# Mutations in a minibinder against magnesium-dependent phosphatase P8B7.31

Target, magnesium-dependent phosphatase P8B7.31 from Dikarya: MEARWPRLVVFDLDYTLWPLWVDTHVDPPLKRTQHINQVVDRGGQPLSFYDPVPEILFQLRQNNVKIGAASRTQAPSVAKQALAGLMITPPASQEPPVSALSLFDYMEIYPGSKVAHFRRLAQLSEIPFHDMLFFDDEHRNGT

Starting binder: MISLVFIKSGDDVYKVLFSPAMLSKRGSISINFLDDEEVSHVIRLYLKDGKVYAEINGKEDLEVEIRN

This is the structural model for those sequences.
């Protein structure tokens, strides 16, 4: 059986790429620090991708896989600050770090039903759902 | 550590990257996709005794393999 990459991989943000909720746990604004893969909020609380995330993003791009974000956050601007501020580099690369935001081909970051996000991602990318995979946090919503 | 997740759907096998470190705060993460009939399939990845397992909630022809 020959395996192939999907054409688009879509990530939720909170508790999928980083271990917090930006609309609850962050006191904005978020600013870069001297450290790669780190921003800090006004109170000094750090936000970083889970350690393997930068390598995953670069490997997806190396394999010509489009990258999308889909988030229901109540703080879309803070989520975009985090993506823009997180400076990351390919493993074993001597190239300068880049903003993680630059690795995302599509972003749908706003409150509401996730169905709307998925439909818009399909429209914008022109990639059918069967060629997409979506990662999200299976967090119980009050149940 | 980054693992490959292999998803077999009919005659197609997709691969995607994943890491158990993404499970450490919540214990699980979901991979979702829609098939050609727009039926939603969910693969729940979770950590048990230091190993990653998959739970599938979708059509019967869906199979998942995780390689570390």
């Amino acid at each position: 059986m020959e395996a192939r990459w999907p054409r688009l991989v879509v990530f939720d943000l909170d508790y999928t790429l980083w271990p917090l909720w930006v609309d609850t746990h962050v006191d904005p604004p978020l600013k870069r620090t001297q450290h790669i893969n780190q921003v800090v909020d006004r109170g000094g609380q750090p936000l970083s991708f889970y350690d393997p995330v930068p390598e995953i993003l670069f490997q997806l791009r190396q394999n010509n896989v489009k990258i999308g974000a889909a988030s229901r956050t109540q703080a879309p601007s803070v989520a975009k600050q985090a993506l823009a501020g997180l400076m990351i580099t390919p493993p074993a690369s001597q190239e300068p770090p880049v903003s993680a935001l630059s690795l995302f081909d599509y972003m749908e970051i706003y409150p509401g039903s996730k169905v709307a996000h998925f439909r818009r991602l399909a429209q914008l990318s022109e990639i059918p759902f069967h060629d997409m995979l979506f990662f999200d946090d299976e967090h119980r919503n009050g149940t | 550590m980054i693992s490959l997740v292999f998803i077999k759907s009919g005659d197609d096998v997709y691969k995607v990257l994943f890491s158990p470190a993404m499970l450490s705060k919540r214990g699980s993460i979901s991979i979702n996709f829609l098939d050609d009939e727009e039926v939603s399939h969910v693969i729940r990845l979770y950590l048990k005794d230091g190993k990653v397992y998959a739970e599938i909630n979708g059509k019967e022809d869906l199979e998942v393999e995780i390689r570390n």

All structures and binding effects described here were computed, and none was measured.

## Trial 1: F18L

The predicted effect of F18L was negative. F18, in the binder's second strand, had only grazed target I56 and F135, yet with leucine the complex could not be modelled reliably. Such light contacts do not explain the loss, although the ring may have supported the binder's own fold.

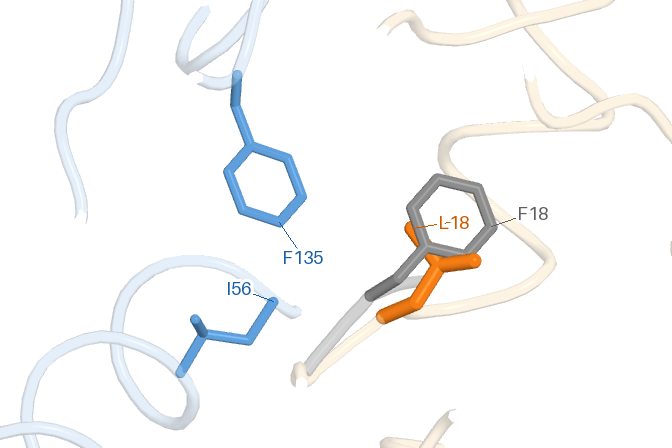
F18L near target I56 and F135, with the old side chain gray, the new one orange and target residues blue. Here and below, any dashes link polar atoms that lie close in one sampled model; a bond that most other predictions lack is treated as absent in the text.

## Trial 2: S28R

S28R had a neutral predicted effect. The third-strand serine had made only marginal contact with target D137 and E138, whereas arginine formed a salt bridge with E138. Water may have offset the benefit of pairing these charges. The parent sequence kept serine.

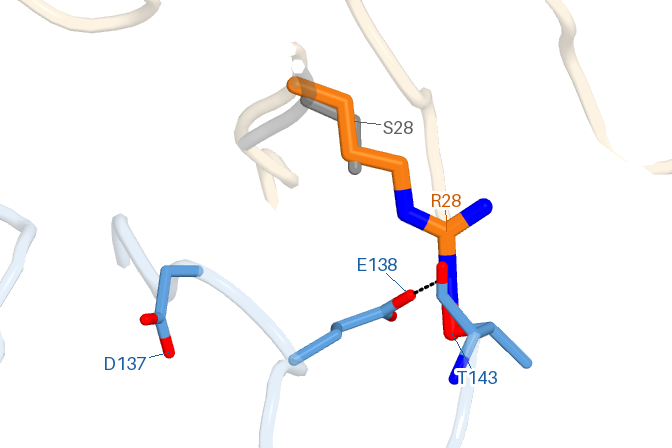
S28R beside target D137, E138 and T143.

## Trial 3: L17F

For L17F, the predicted effect was negative. Both side chains at this second-strand position lay against target W5, I56, Q59 and L60, but in the mutant, binder M22 lost contact with target Y50. The larger ring may have shifted the binder without finding new partners.

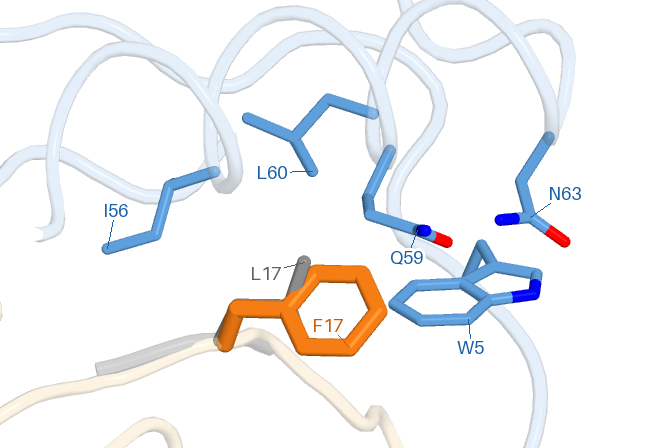
L17F among target W5, I56, Q59, L60 and N63.

## Trial 4: S30V

S30V was predicted to be neutral and was not kept. Valine preserved the backbone hydrogen bond between the binder's third strand and target D136, and added contact with target D136 and E138. A nonpolar side chain presumably had little to offer these acidic residues.

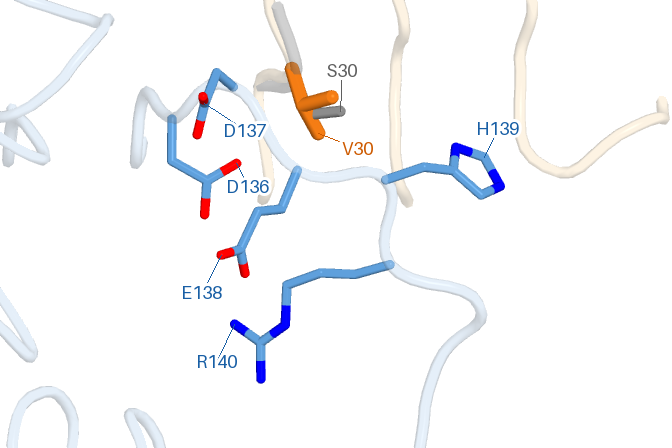
S30V near target D136, D137 and E138.

## Trial 5: S30K

The predicted effect of S30K was also neutral, so serine stayed. Lysine maintained the backbone bond to target D136 and rested against target E138, but formed no salt bridge. Opposite charge nearby was apparently not enough.

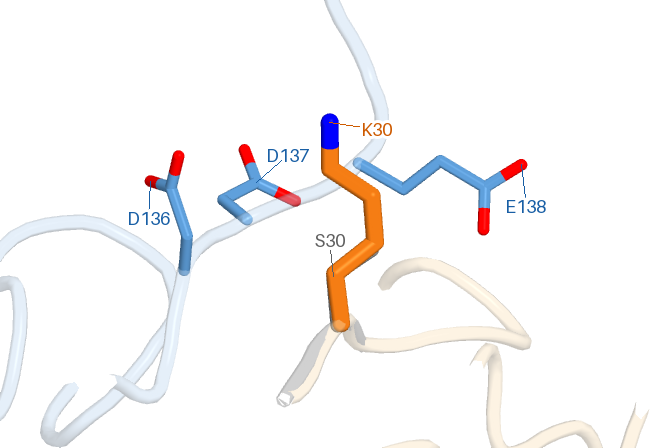
S30K with target D136, D137 and E138.

## Trial 6: K15W

K15W had a strongly negative predicted effect. K15, in the second strand, had lain along target A3, R4 and W5, with its backbone hydrogen-bonded to that of R4. The mutant had no dependable binding position, perhaps because the rigid indole could not fit where a slender, flexible lysine had.

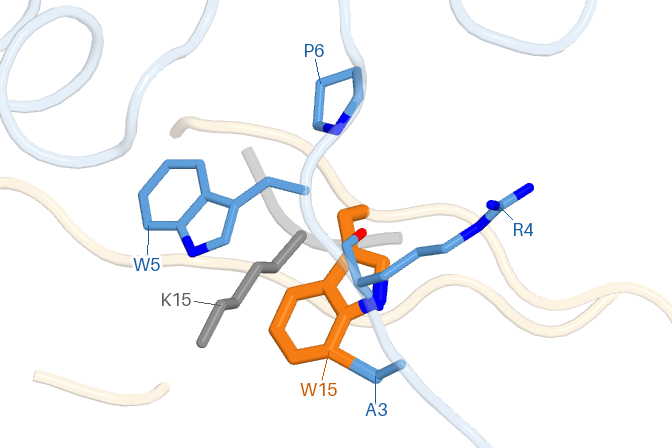
K15W beside target A3, R4, W5 and P6.

## Trial 7: Y14D

With Y14D, the predicted effect was strongly negative. The second-strand tyrosine had leaned on target R4 and hydrogen-bonded to both R4 and the backbone of target H130. Aspartate left the arrangement of the complex uncertain. It probably lacked the surface and reach to link these two parts of the target.

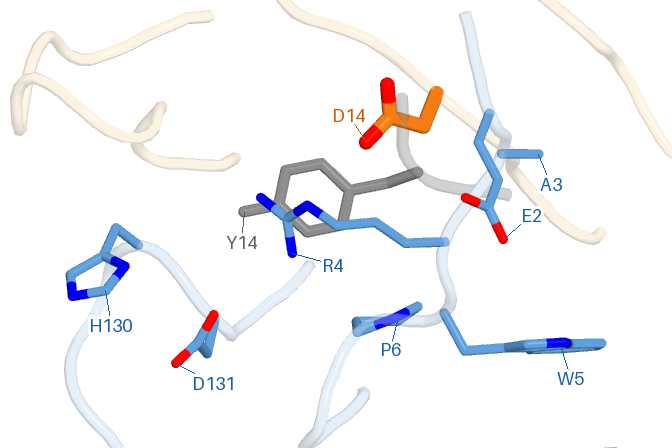
Y14D near target R4, H130 and D131.

## Trial 8: D36S

The predicted effect of D36S was negligible. This loop aspartate had hydrogen-bonded to target H130, while serine found no lasting partner. Elsewhere, binder S30 gained contact with target E138. The lost bond therefore seemed dispensable, though the mutation was not carried forward.

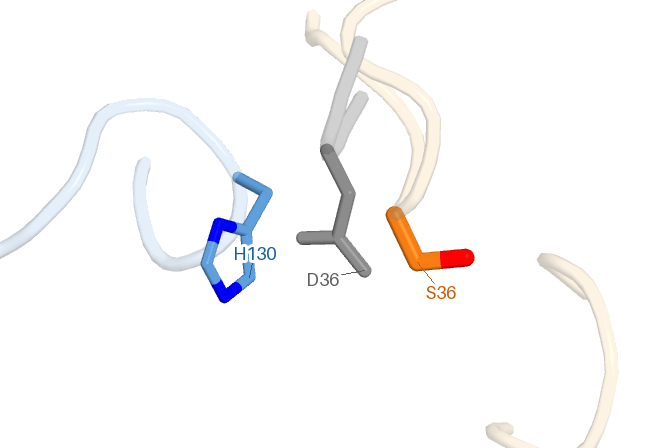
D36S beside target H130.

## Trial 9: K15P

For K15P, the predicted effect was strongly negative, and the binder could not be placed with confidence. Proline lacks the amide hydrogen used in strand pairing and restricts the backbone, so it probably disturbed the pairing with target R4. Like tryptophan, it was also a poor mimic of the lysine chain that ran along target A3 to W5.

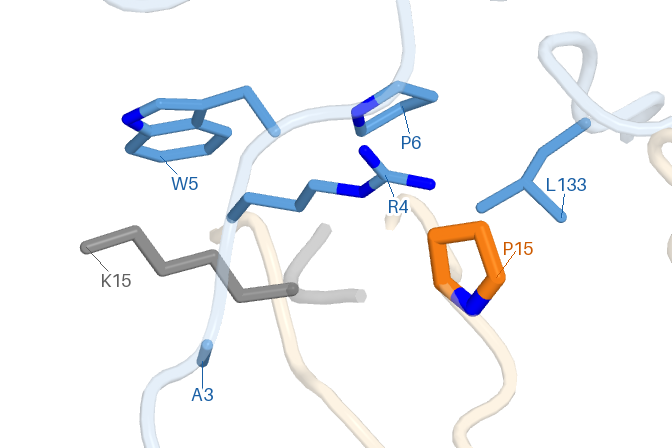
K15P laid onto the earlier design's pose, near target A3, R4, W5 and P6.

## Trial 10: F18E

F18E produced a strongly negative predicted effect. As with leucine, no trustworthy model of the complex emerged, but the setback was larger. Both mutations removed the aromatic ring, and glutamate also brought a charge near nonpolar target I56 and F135, which may account for the difference.

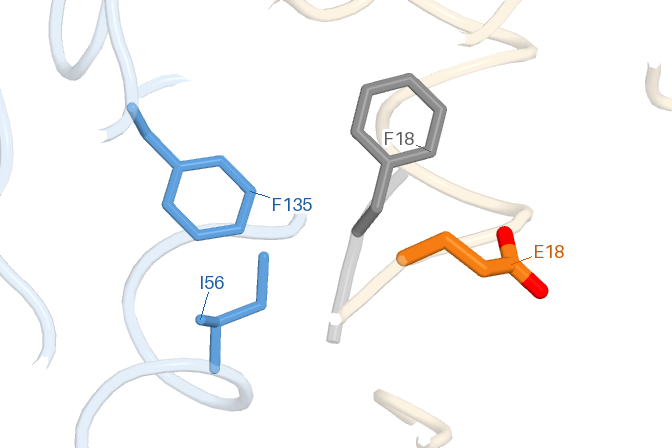
F18E near target I56 and F135.

## Trial 11: D35S

The predicted effect of D35S was positive, and the mutant became the parent sequence. This third-strand position itself did little: aspartate had brushed target H130, and serine brushed target F129. Its neighbors gained more, with binder L34 reaching target F118 and M132, and binder E37 reaching target R119. A smaller, uncharged residue may have let this stretch settle closer to the target.

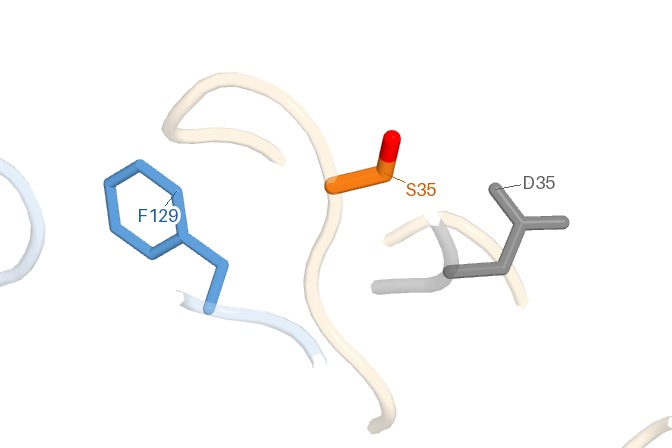
D35S near target F129, with the old binder laid onto the new pose.

## Trial 12: I31W

I31W was strongly negative in its predicted effect. The third-strand isoleucine had touched both L133 and F135 on a strand of the target, while tryptophan retained only F135. The site appeared to suit a compact, branched side chain better than a broad ring.

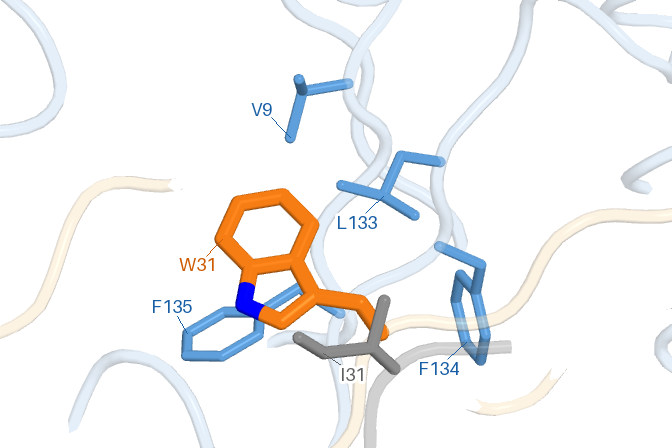
I31W against target V9, L133, F134 and F135.

## Trial 13: K25R

The predicted effect was neutral for K25R, which was not adopted. Lysine and arginine both rested on target Y15 from the binder's first helix, consistent with their similar length and charge. An added contact between binder R26 and target H139 brought no clear benefit.

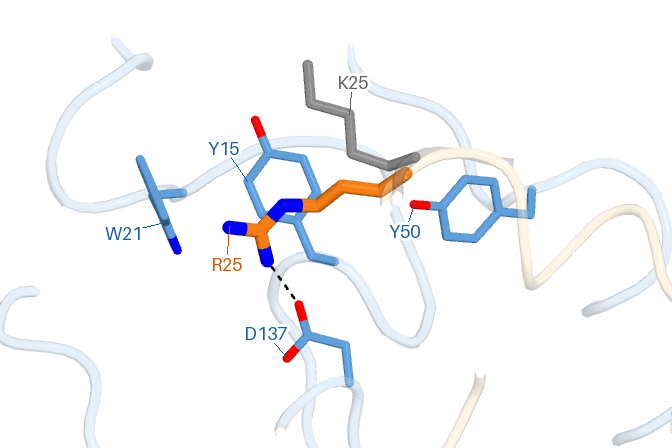
K25R near target Y15, W21, Y50 and D137.

## Trial 14: V13T

V13T had essentially no predicted effect, and valine was retained. Threonine, similar in shape, preserved the second strand's contact with target A3 and backbone bond to target R4, but lost contact with target M1. That contact at the very tip of the target chain seemed to matter little.

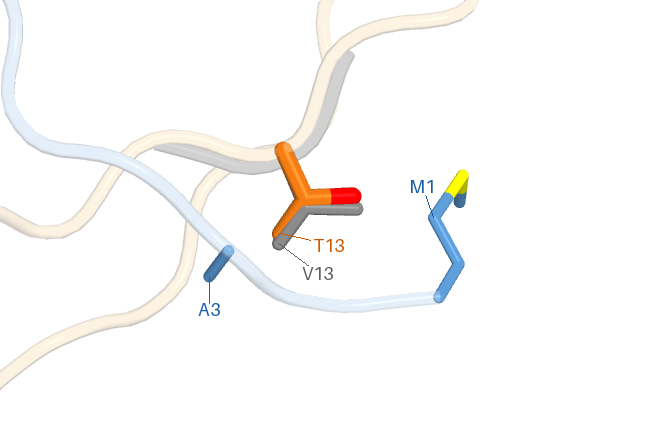
V13T beside target M1 and A3.

## Trial 15: S30N

For S30N, the predicted effect was positive, and the mutation joined D35S in the parent sequence. Serine had by then been hydrogen-bonded to the backbone of target E138. Asparagine gave up that bond but still touched E138, kept the backbone pairing with target D136 and added a side-chain hydrogen bond to D136. Elsewhere, binder Y14 lost its bond to target H130.

The amide's bond to D136 plausibly explained the gain, since neither valine nor lysine had made one, although they were tested in the earlier parent sequence.

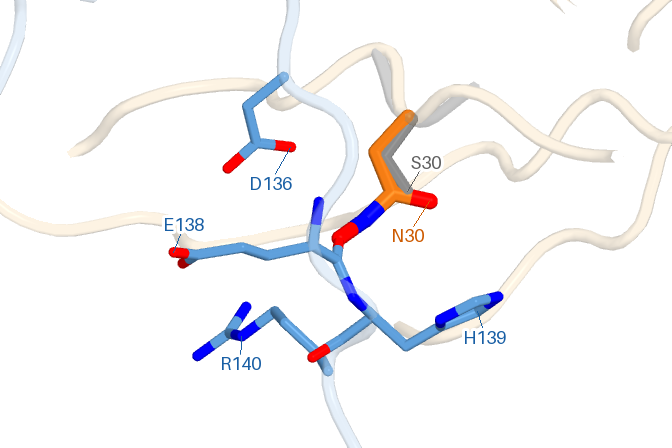
S30N with target D136, E138, H139 and R140.

## Trial 16: V16T

The predicted effect of V16T was strongly positive, and it too entered the parent sequence. In the preceding design, this second-strand valine had touched only target F135. Threonine touched both L133 and F135, and binder Y14 recovered its bond to the backbone of target H130.

Threonine keeps valine's branched shape while replacing a methyl group with a hydroxyl, and it may have seated the strand better. It made no hydrogen bond of its own to the target, however, and the contacts did not fully explain so large a gain.

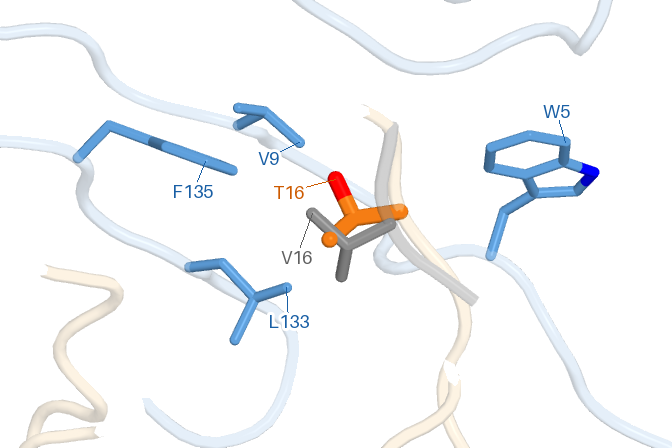
V16T among target W5, V9, L133 and F135.

## Trial 17: Y14D

In the updated parent sequence, Y14D again had a strongly negative predicted effect and was discarded. Aspartate formed a salt bridge with target R4 but replaced neither the ring's contact with R4 nor the bond to target H130. Binder L17 also lost target I56 and L60, and target Y50 touched binder R26 instead of M22. These distant changes suggested that the tyrosine helped position the whole binder, a role that a charge pair could not fill.

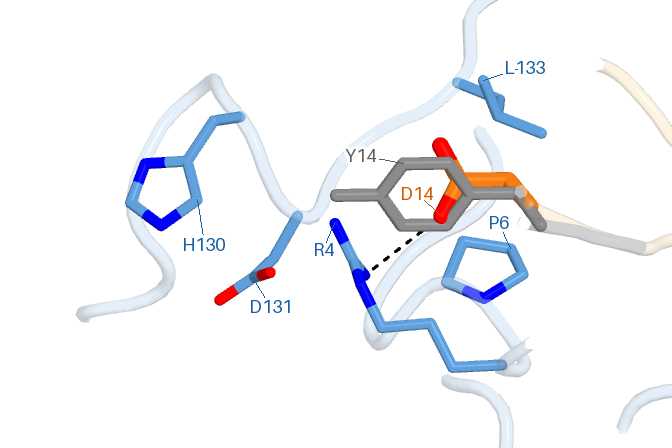
Y14D near target R4, P6, H130, D131 and L133.

## The final design: V16T+S30N+D35S

The best design combined V16T+S30N+D35S. Its predicted binding was much better than that of the starting binder, and its interface was modelled with confidence.

Final binder: MISLVFIKSGDDVYKTLFSPAMLSKRGSININFLSDEEVSHVIRLYLKDGKVYAEINGKEDLEVEIRN

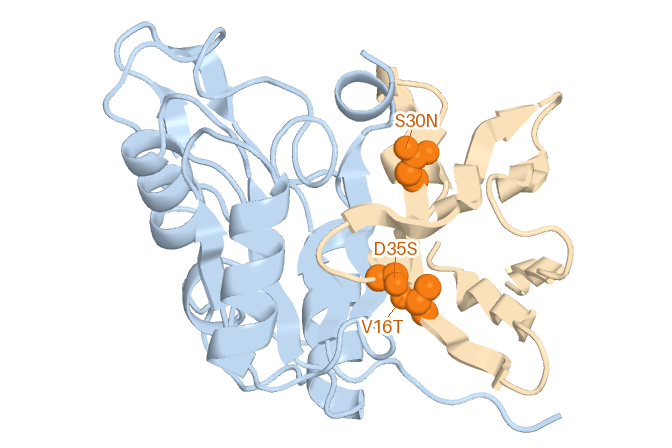
The final complex, with the target pale blue, the binder pale orange and side chains that differ from the start shown as orange spheres.

## What the predictions favored

The predictions favored a binder held by backbone pairing in two places: binder V13 and K15 with target R4, and binder N30 and N32 with target D136 and F134. In the first region, binder position 14 called for tyrosine's ring and hydroxyl, and position 15 for a flexible, strand-compatible residue such as lysine. In the second, asparagine at position 30 supplied a hydrogen bond to target D136.

The nonpolar surfaces suited moderately sized side chains: binder T16 and I31 against target L133 and F135, and binder L17 against target W5, I56 and L60. Phenylalanine was preferred at binder position 18 despite its minimal contact. Serine at position 35 accompanied a closer fit of binder L34 to target F118 and M132, and of binder E37 to target R119.

The predictions argued against bulky rings at binder positions 15, 17 and 31, proline at 15, loss of the ring at 18, and acidic residues at 14 and 18. Positions 13, 25, 28 and 36 tolerated the mutations tried. Aiming positive charge at the target's acidic residues from binder position 28 or 30 gave no predicted advantage.